Mutations in a nanobody modelled against a Pasteurellaceae surface-adhesin protein E-like domain-containing protein

Target sequence: MKKLLVCFLLCISSASMATNWIPSKYPGVYIGRVTNQGIWIRYVYPQPIYLQGDIEKTSYSIYKVKTDCKNDLLNVVQSTDYQEDGSIARNQNYPTGFFEPIPDSVGENMLKAVCSYKSSKK

Starting nanobody, numbered sequentially rather than by an antibody scheme: QVQLQESGGGLVMTGGSLRLSCAVSGRTDSIYAVAWFRQAPGKEREFVSGMNLFFGYIYSADSVKDRFTISRDKTKNTVYLQMNSLKPEDTAVYYCAADKESSLRVSKDEKDYDYWGQGTQVTVSS

Folding the sequences together gives this model.
């Protein structure tokens, strides 16, 4: 009983974290599943931070993005913010539309990471 | 814990240019968006232009998008509003506002902004 409970908790934790995230050269930016409907990005904050309305700090966020690498455009179509315990703090499903990220933004780094990944044909 | 200080307002002739600055201090690592609002005498405060600092997304009101440009200097923690081709109807107190929202966009709703500066007067004369 106690051994099965521990195994169950560990298996749940492992399964919830079992995503194939590919590191990019940009700190905190990881590329996940690539589909015709978009590309999954994980961003790990350098330090957990409070976001609007949060009681607990956000540790990482997962975005679904689309890119136009020829015109340097990014479209963030979905975002989910995760707290340190893995619970969801915020989920947004309204796309930004395509925009050119300003220099020195995380959006620019996400665009560059995705476009570099796509050119490598992985 | 965040403080905003506007500067750069003043009197300018129609057709002239002016650059507003918003210096952001305090716990700036938690700021996701900065926006400019303005309030003309007898009118409600209205959105002018804003920037999502995380994604690098910019949005400006249609009435100013061809004349006003928002930008930032990350090393100085300062956001600018470059105002060109100024008109008398641009006369207002201009406010800098900031929020901690992880929004995918820049909000036009003043209620979404947690921190506000004191405002700077812009007067455009004929």
């Amino acid at each position: 009983m106690k051994k099965l409970l521990v195994c169950f908790l560990l298996c749940i934790s492992s399964a919830s974290m079992a995503t194939n995230w590919i590191p990019s050269k940009y700190p905190g930016v990881y590329i996940g599943r690539v589909t015709n409907q978009g590309i999954w990005i994980r961003y790990v904050y350098p330090q957990p931070i409070y976001l609007q309305g949060d009681i607990e700090k956000t540790s990482y966020s997962i975005y679904k993005v689309k890119t136009d690498c020829k015109n340097d455009l990014l479209n963030v179509v979905q975002s989910t913010d995760y707290q340190e315990d893995g619970s969801i703090a915020r989920n947004q499903n309204y796309p930004t539309g395509f925009f050119e990220p300003i220099p020195d933004s995380v959006g620019e780094n996400m665009l560059k990471a995705v476009c570099s990944y796509k050119s490598s044909k992985k | 814990q965040v403080q905003l200080q506007e500067s750069g307002g003043g009197l300018v002739m129609t057709g002239g240019s002016l650059r507003l600055s918003c210096a952001v201090s305090g716990r700036t690592d938690s700021i996701y968006a900065v926006a400019w609002f303005r309030q003309a005498p007898g009118k409600e405060r209205e959105f002018v232009s804003g920037m999502n600092l995380f994604f690098g997304y910019i949005y400006s009101a249609d009435s100013v998008k061809d004349r006003f440009t928002i930008s930032r200097d990350k090393t100085k923690n300062t956001v600018y509003l470059q105002m060109n081709s100024l008109k008398p109807e641009d006369t207002a107190v201009y406010y800098c506002a900031a929020d901690k929202e992880s929004s995918l966009r820049v909000s036009k709703d003043e209620k979404d902004y947690d921190y506000w500066g004191q405002g700077t007067q812009v007067t455009v004369s004929s």

All structures and effects on binding described here are computed, not measured, and may be mistaken.

The first variant is G56L, in CDR2 of the nanobody, where G56 forms a backbone-to-backbone hydrogen bond with target I102. The mutation is predicted to be severely damaging. The model finds no reliable placement for the nanobody, perhaps because a backbone this close to the target leaves no room for leucine. The starting design remains the reference, the best design so far, on which each variant is built and against which it is judged.

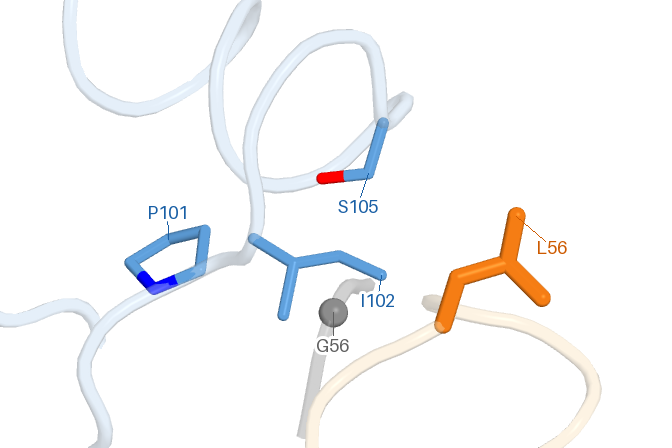
G56L beside target P101, I102 and S105, with the old side chain in gray, the new one in orange and target residues in blue. Throughout, dashed lines are the polar contacts of just the one model drawn; the text follows the consensus of the predictions, so the two can differ.

G56K replaces the same glycine, bonded to target I102, with a long, flexible, charged residue. This variant is far less likely to bind, by the model, and its position on the target is again uncertain. Since two quite different side chains fare alike, the difficulty probably lies in the loss of glycine.

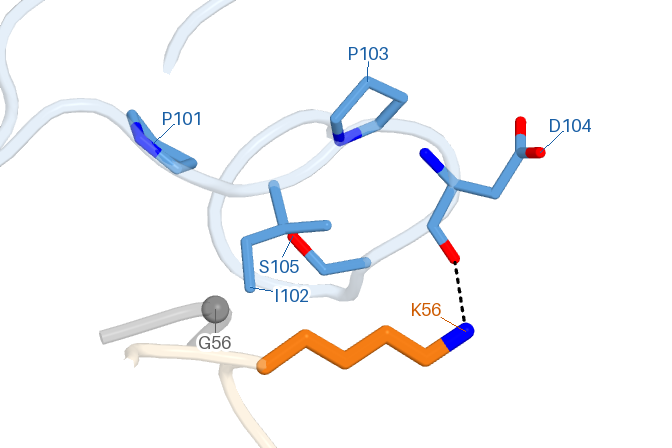
G56K with target residues P101 to S105.

Y57N changes the next CDR2 residue, a tyrosine that rests against target F99. The calculation favors it. Asparagine keeps the F99 contact, and in CDR3 the backbone of S102 gains a hydrogen bond to target Q92. The ring appears unnecessary, and a smaller residue may let the loops settle more closely. Y57N becomes the reference.

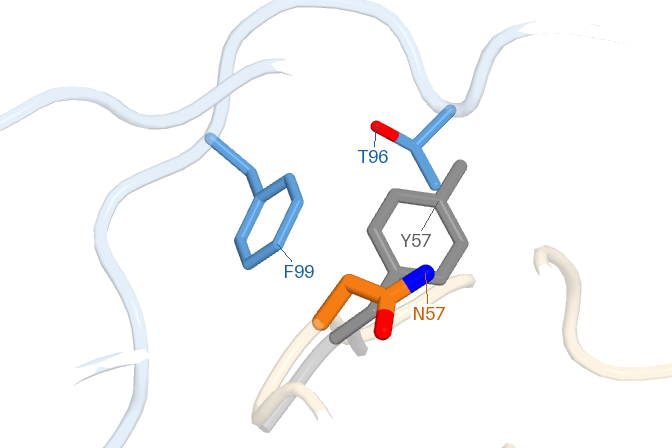
Y57N near target T96 and F99.

Y59K+R105V alters Y59 in CDR2, which has no steady target contact at this stage, and R105 in CDR3, which lies against target Y94. The pair is predicted to be tolerated, with essentially no change. K59 makes no lasting contact either, V105 only grazes target Y94 and P95, and the backbone of nanobody E101 gains a hydrogen bond to target Q52. Small gains and losses may cancel, and the reference stays as it is.

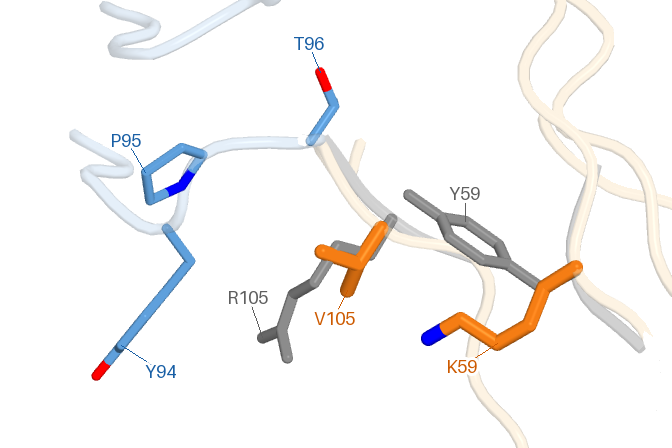
Y59K+R105V with target Y94, P95 and T96.

E101L+S103R changes two CDR3 residues: E101 contacts target Q52, and S103 only brushes target Q92. The variant is expected to be a stronger binder. L101 still lies against Q52, R103 is as peripheral as the serine was, and nanobody Y59 gains a hydrogen bond to the backbone of target T96. The pair removes a negative charge and adds a positive one, which might suit a site that includes target D54, but the contacts do not establish a cause or single out either mutation. Both join Y57N in the reference.

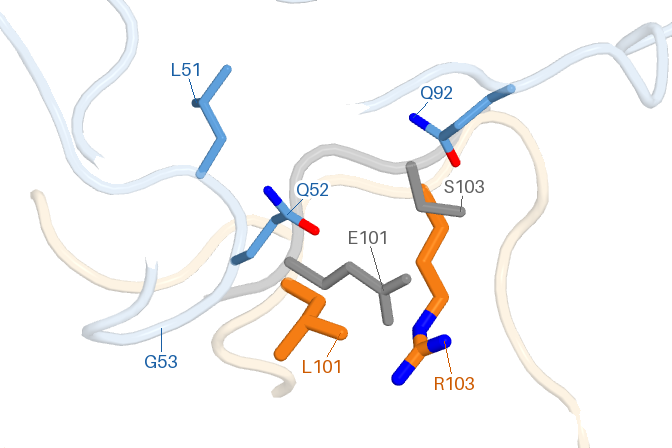
E101L+S103R with target L51, Q52, G53 and Q92.

L104Y enlarges a CDR3 leucine that sits against target V76, Q78 and Q92 and hydrogen-bonds to Q92 through its backbone. It is predicted to bind worse. Tyrosine contacts target S79 and Q92 and bonds to target D81, which also forms a salt bridge with nanobody R103. However, position 104 leaves V76 and Q78, and nanobody Y59, S102 and R105 each lose a hydrogen bond. The ring probably shifts the loop, at a cost the new polar contacts do not repay.

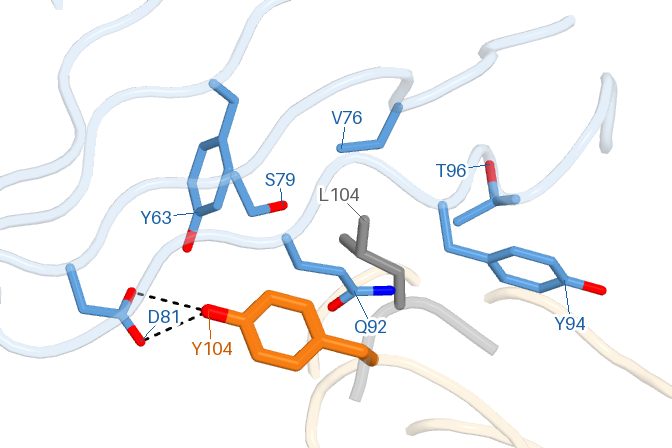
L104Y among target V76, S79, D81 and Q92.

F54Y adds a hydroxyl to a CDR2 phenylalanine that nestles against target Y43, Y45 and V106, with backbone hydrogen bonds to V106 and G107. The calculation neither favors nor disfavors it. Tyrosine preserves those backbone bonds, contacts target Y45, Y63 and V106, and hydrogen-bonds to both of these tyrosines. The new bonds may merely offset the cost of taking a hydroxyl out of water. The reference keeps F54.

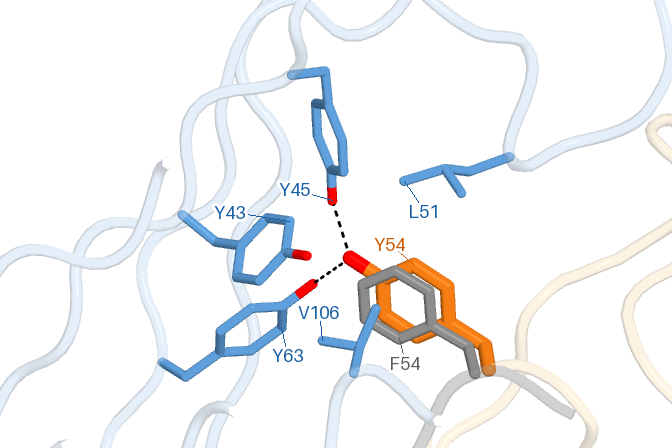
F54Y with target Y43, Y45, Y63 and V106.

R103P puts proline in place of the CDR3 arginine that skims target Q92. The variant is less likely to bind, by the model. Proline contacts target L51, but nanobody S102 loses its bond to Q92, L104 loses target Q78, and Y59 loses its bond to target T96. Proline restricts the backbone and may disturb its neighbors, although the lost positive charge could also matter.

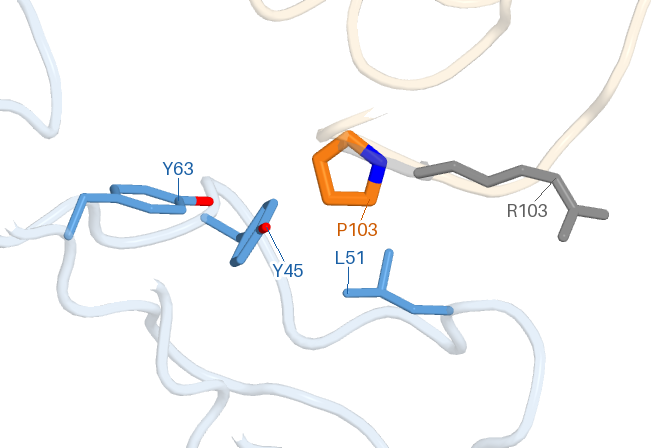
R103P near target Y45, L51 and Y63, with the old binder superimposed on the new pose.

G56S places a small polar side chain on the glycine whose backbone pairs with target I102. This variant is expected to be a much weaker binder. Serine touches I102 and bonds to its backbone, but nanobody I58 loses its contact with I102, F54 its backbone bond to target G107, and framework R72 its bond to target P103. Even a small side chain seems to displace CDR2, either through crowding or because the loop needs a backbone shape that only glycine adopts easily.

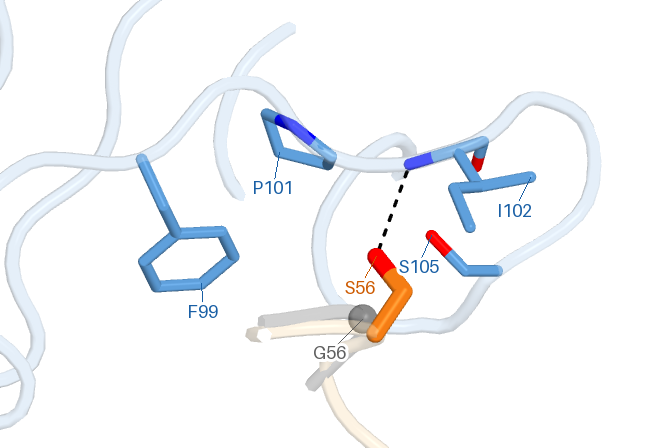
G56S with target F99, P101, I102 and S105.

G56Q+S102W combines another change at that glycine with one at CDR3 S102, which contacts target L51 and makes backbone hydrogen bonds to L51, R90 and Q92. The calculation strongly disfavors the pair. Q56 touches target I102 and W102 lies against L51 and R90, but both lose their backbone-to-backbone bonds. Nanobody F54 also loses its bonds to target V106 and G107, and M51 loses I102. The earlier results at position 56 could account for the decline, so tryptophan cannot be judged separately.

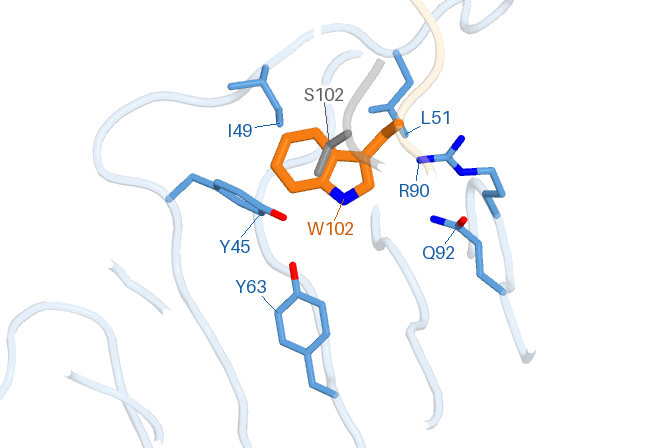
The S102W site of G56Q+S102W, with target L51, Y63, R90 and Q92.

N57D turns the CDR2 asparagine beside target F99 into an acid of nearly the same shape. The change is predicted to be damaging. Aspartate keeps the F99 contact, while nanobody Y32 moves from target L51 to I49, L101 loses target Q52, and Y59 loses its bond to target T96. Small size is evidently not enough here, and a negative charge may be unwelcome next to an aromatic ring in a loop that also carries target E100.

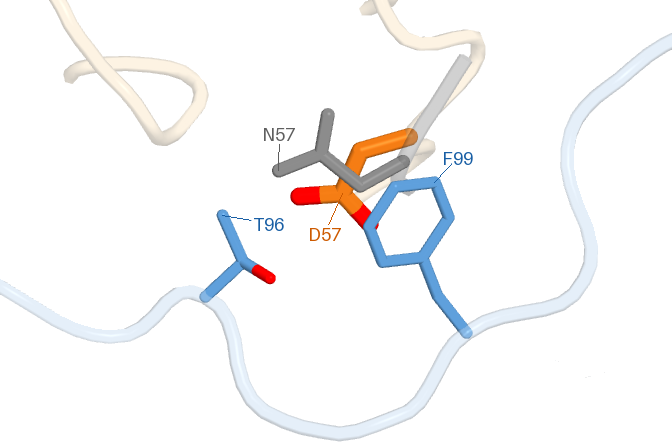
N57D near target T96 and F99.

L53F+I58F introduces two rings into CDR2, where L53 scarcely reaches target S105 and I58 leans on target I102. It is predicted to bind far worse. F53 stays marginal, F58 has no steady target contact, and nanobody R72 loses its bond to the backbone of target P103. Poorer packing around I102 is a plausible cause, though the two mutations are not separated.

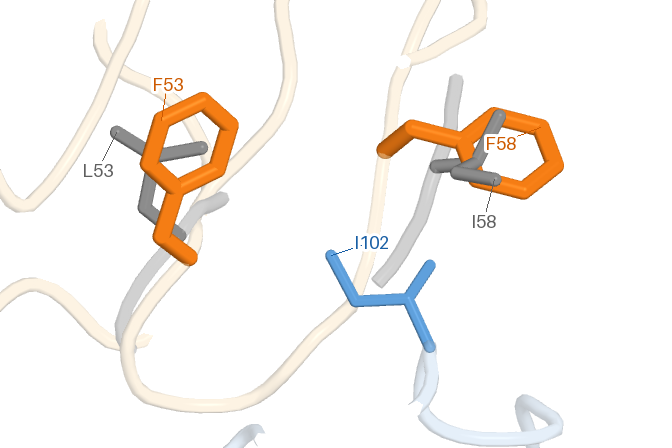
L53F+I58F with target I102.

L104F tests a ring without a hydroxyl in place of the leucine that meets target V76, Q78 and Q92. The calculation disfavors it. Like tyrosine, phenylalanine contacts target S79 and Q92 instead of V76 and Q78, and the same hydrogen bonds from nanobody Y59, S102 and R105 disappear. This points to the ring's size or shape, rather than the hydroxyl, as the problem.

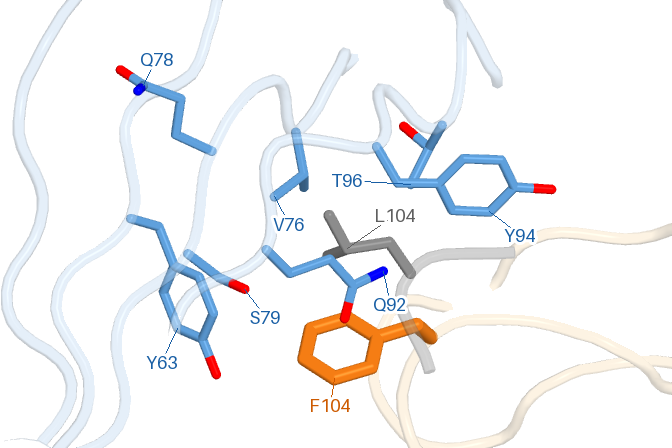
L104F among target V76, Q78, S79 and Q92.

Y32S shortens a CDR1 tyrosine that contacts target L51 and hydrogen-bonds to the backbone of target Y50. A weaker binder is expected. Serine has no steady contact with the target, and in CDR3 S102 loses its bond to target Q92 and L104 its contact with Q78. The tyrosine probably both covers this target loop and helps to position CDR3.

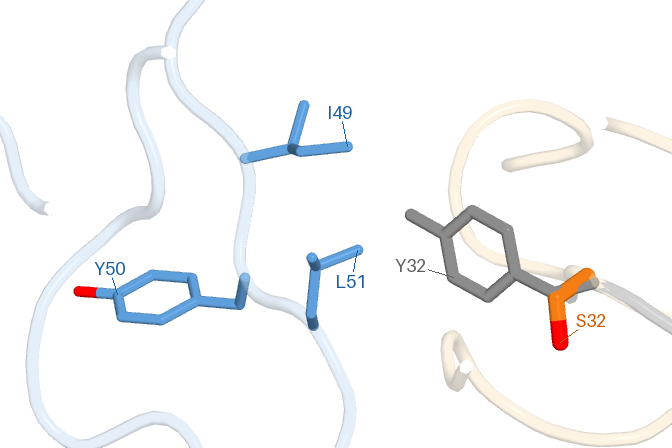
Y32S with target I49, Y50 and L51.

Y59Q+S102Y replaces Y59, now bonded to the backbone of target T96, and S102, whose backbone bonds to target L51, R90 and Q92. The pair is predicted to bind worse. Q59 has no lasting contact. Y102 touches target L51 and D81 and bonds to target Y63, but of its backbone bonds only the one to Q92 survives. A bulky ring may pull the loop out of position, though either mutation could be responsible.

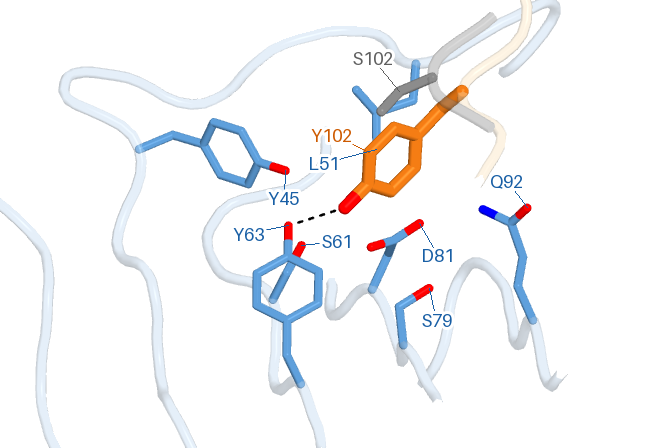
The S102Y site of Y59Q+S102Y, with target L51, Y63, D81 and Q92.

Y59R+R103Y changes the tyrosine bonded to target T96 and the arginine at the edge of target Q92. By the model, this variant is less likely to bind. R59 finds no steady partner and Y103 hardly meets Q92, while nanobody L104 loses its backbone bond to Q92 and R72 its bond to target P103. Neither new side chain adds to the interface, and the contacts do not show which one costs more.

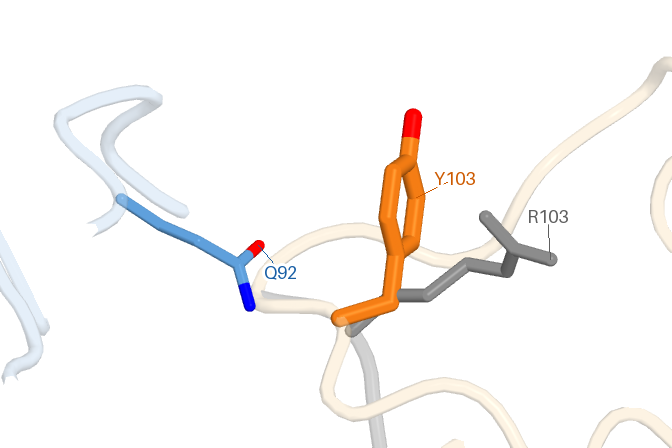
The R103Y site of Y59R+R103Y, with target Q92.

S102L places an aliphatic side chain on the serine that contacts target L51 and bonds through its backbone to L51, R90 and Q92. It is predicted to be advantageous. Leucine retains all these interactions, and nanobody Y32 gains a contact with target I49. It probably gives L51 a larger nonpolar partner without the backbone disturbance seen in the variants with rings here. The bond from nanobody Y59 to target T96 is lost, which suggests that it is dispensable. S102L is carried into the reference.

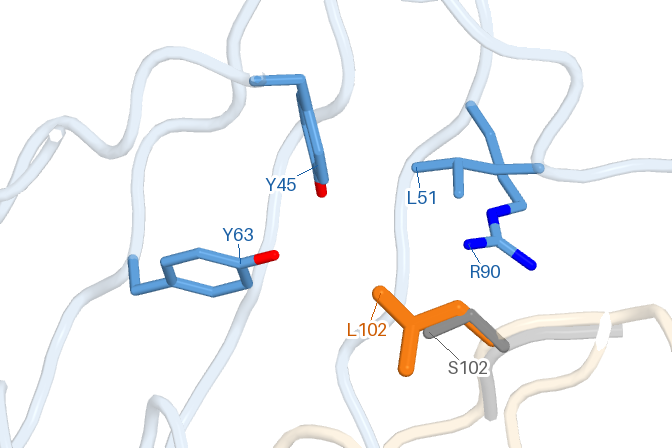
S102L with target Y45, L51, Y63 and R90.

The best design overall is Y57N+E101L+S102L+S103R. It is predicted to bind far better than the starting nanobody, and its interface is modelled with confidence.

Final sequence: QVQLQESGGGLVMTGGSLRLSCAVSGRTDSIYAVAWFRQAPGKEREFVSGMNLFFGNIYSADSVKDRFTISRDKTKNTVYLQMNSLKPEDTAVYYCAADKLLRLRVSKDEKDYDYWGQGTQVTVSS

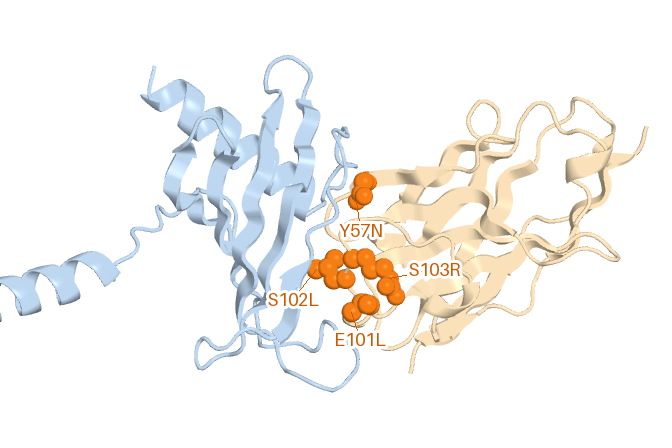
The final complex, with the target in pale blue, the nanobody in pale orange and side chains that differ from the start as orange spheres.

Taken together, the predictions favor a binder that combines close backbone pairing with well-fitted nonpolar side chains. In CDR2, position 54 suits phenylalanine or tyrosine against target Y45 and V106, while F55, which is never varied, covers target Y63, V76 and M110. Position 56 needs glycine to pair with target I102, flanked by M51 and I58, and framework R72 and K74 bond to the backbone of target D104. Beside target F99, position 57 does best with neutral asparagine.

In CDR3, the model prefers leucine at 102 against target L51 and at 104 against target V76, Q78 and Q92, with their backbone hydrogen bonds intact. L101 and R103 are favored as a pair, and CDR1 Y32 is worth keeping against target I49 and L51. Positions 59 and 105 appear more forgiving, on the evidence of one joint change. The calculations argue against any side chain at 56, aspartate at 57, proline at 103, a ring at 104 and serine at 32. Rings at 53, 58, 102 and 103 are also suspect, though each is tested only alongside another mutation.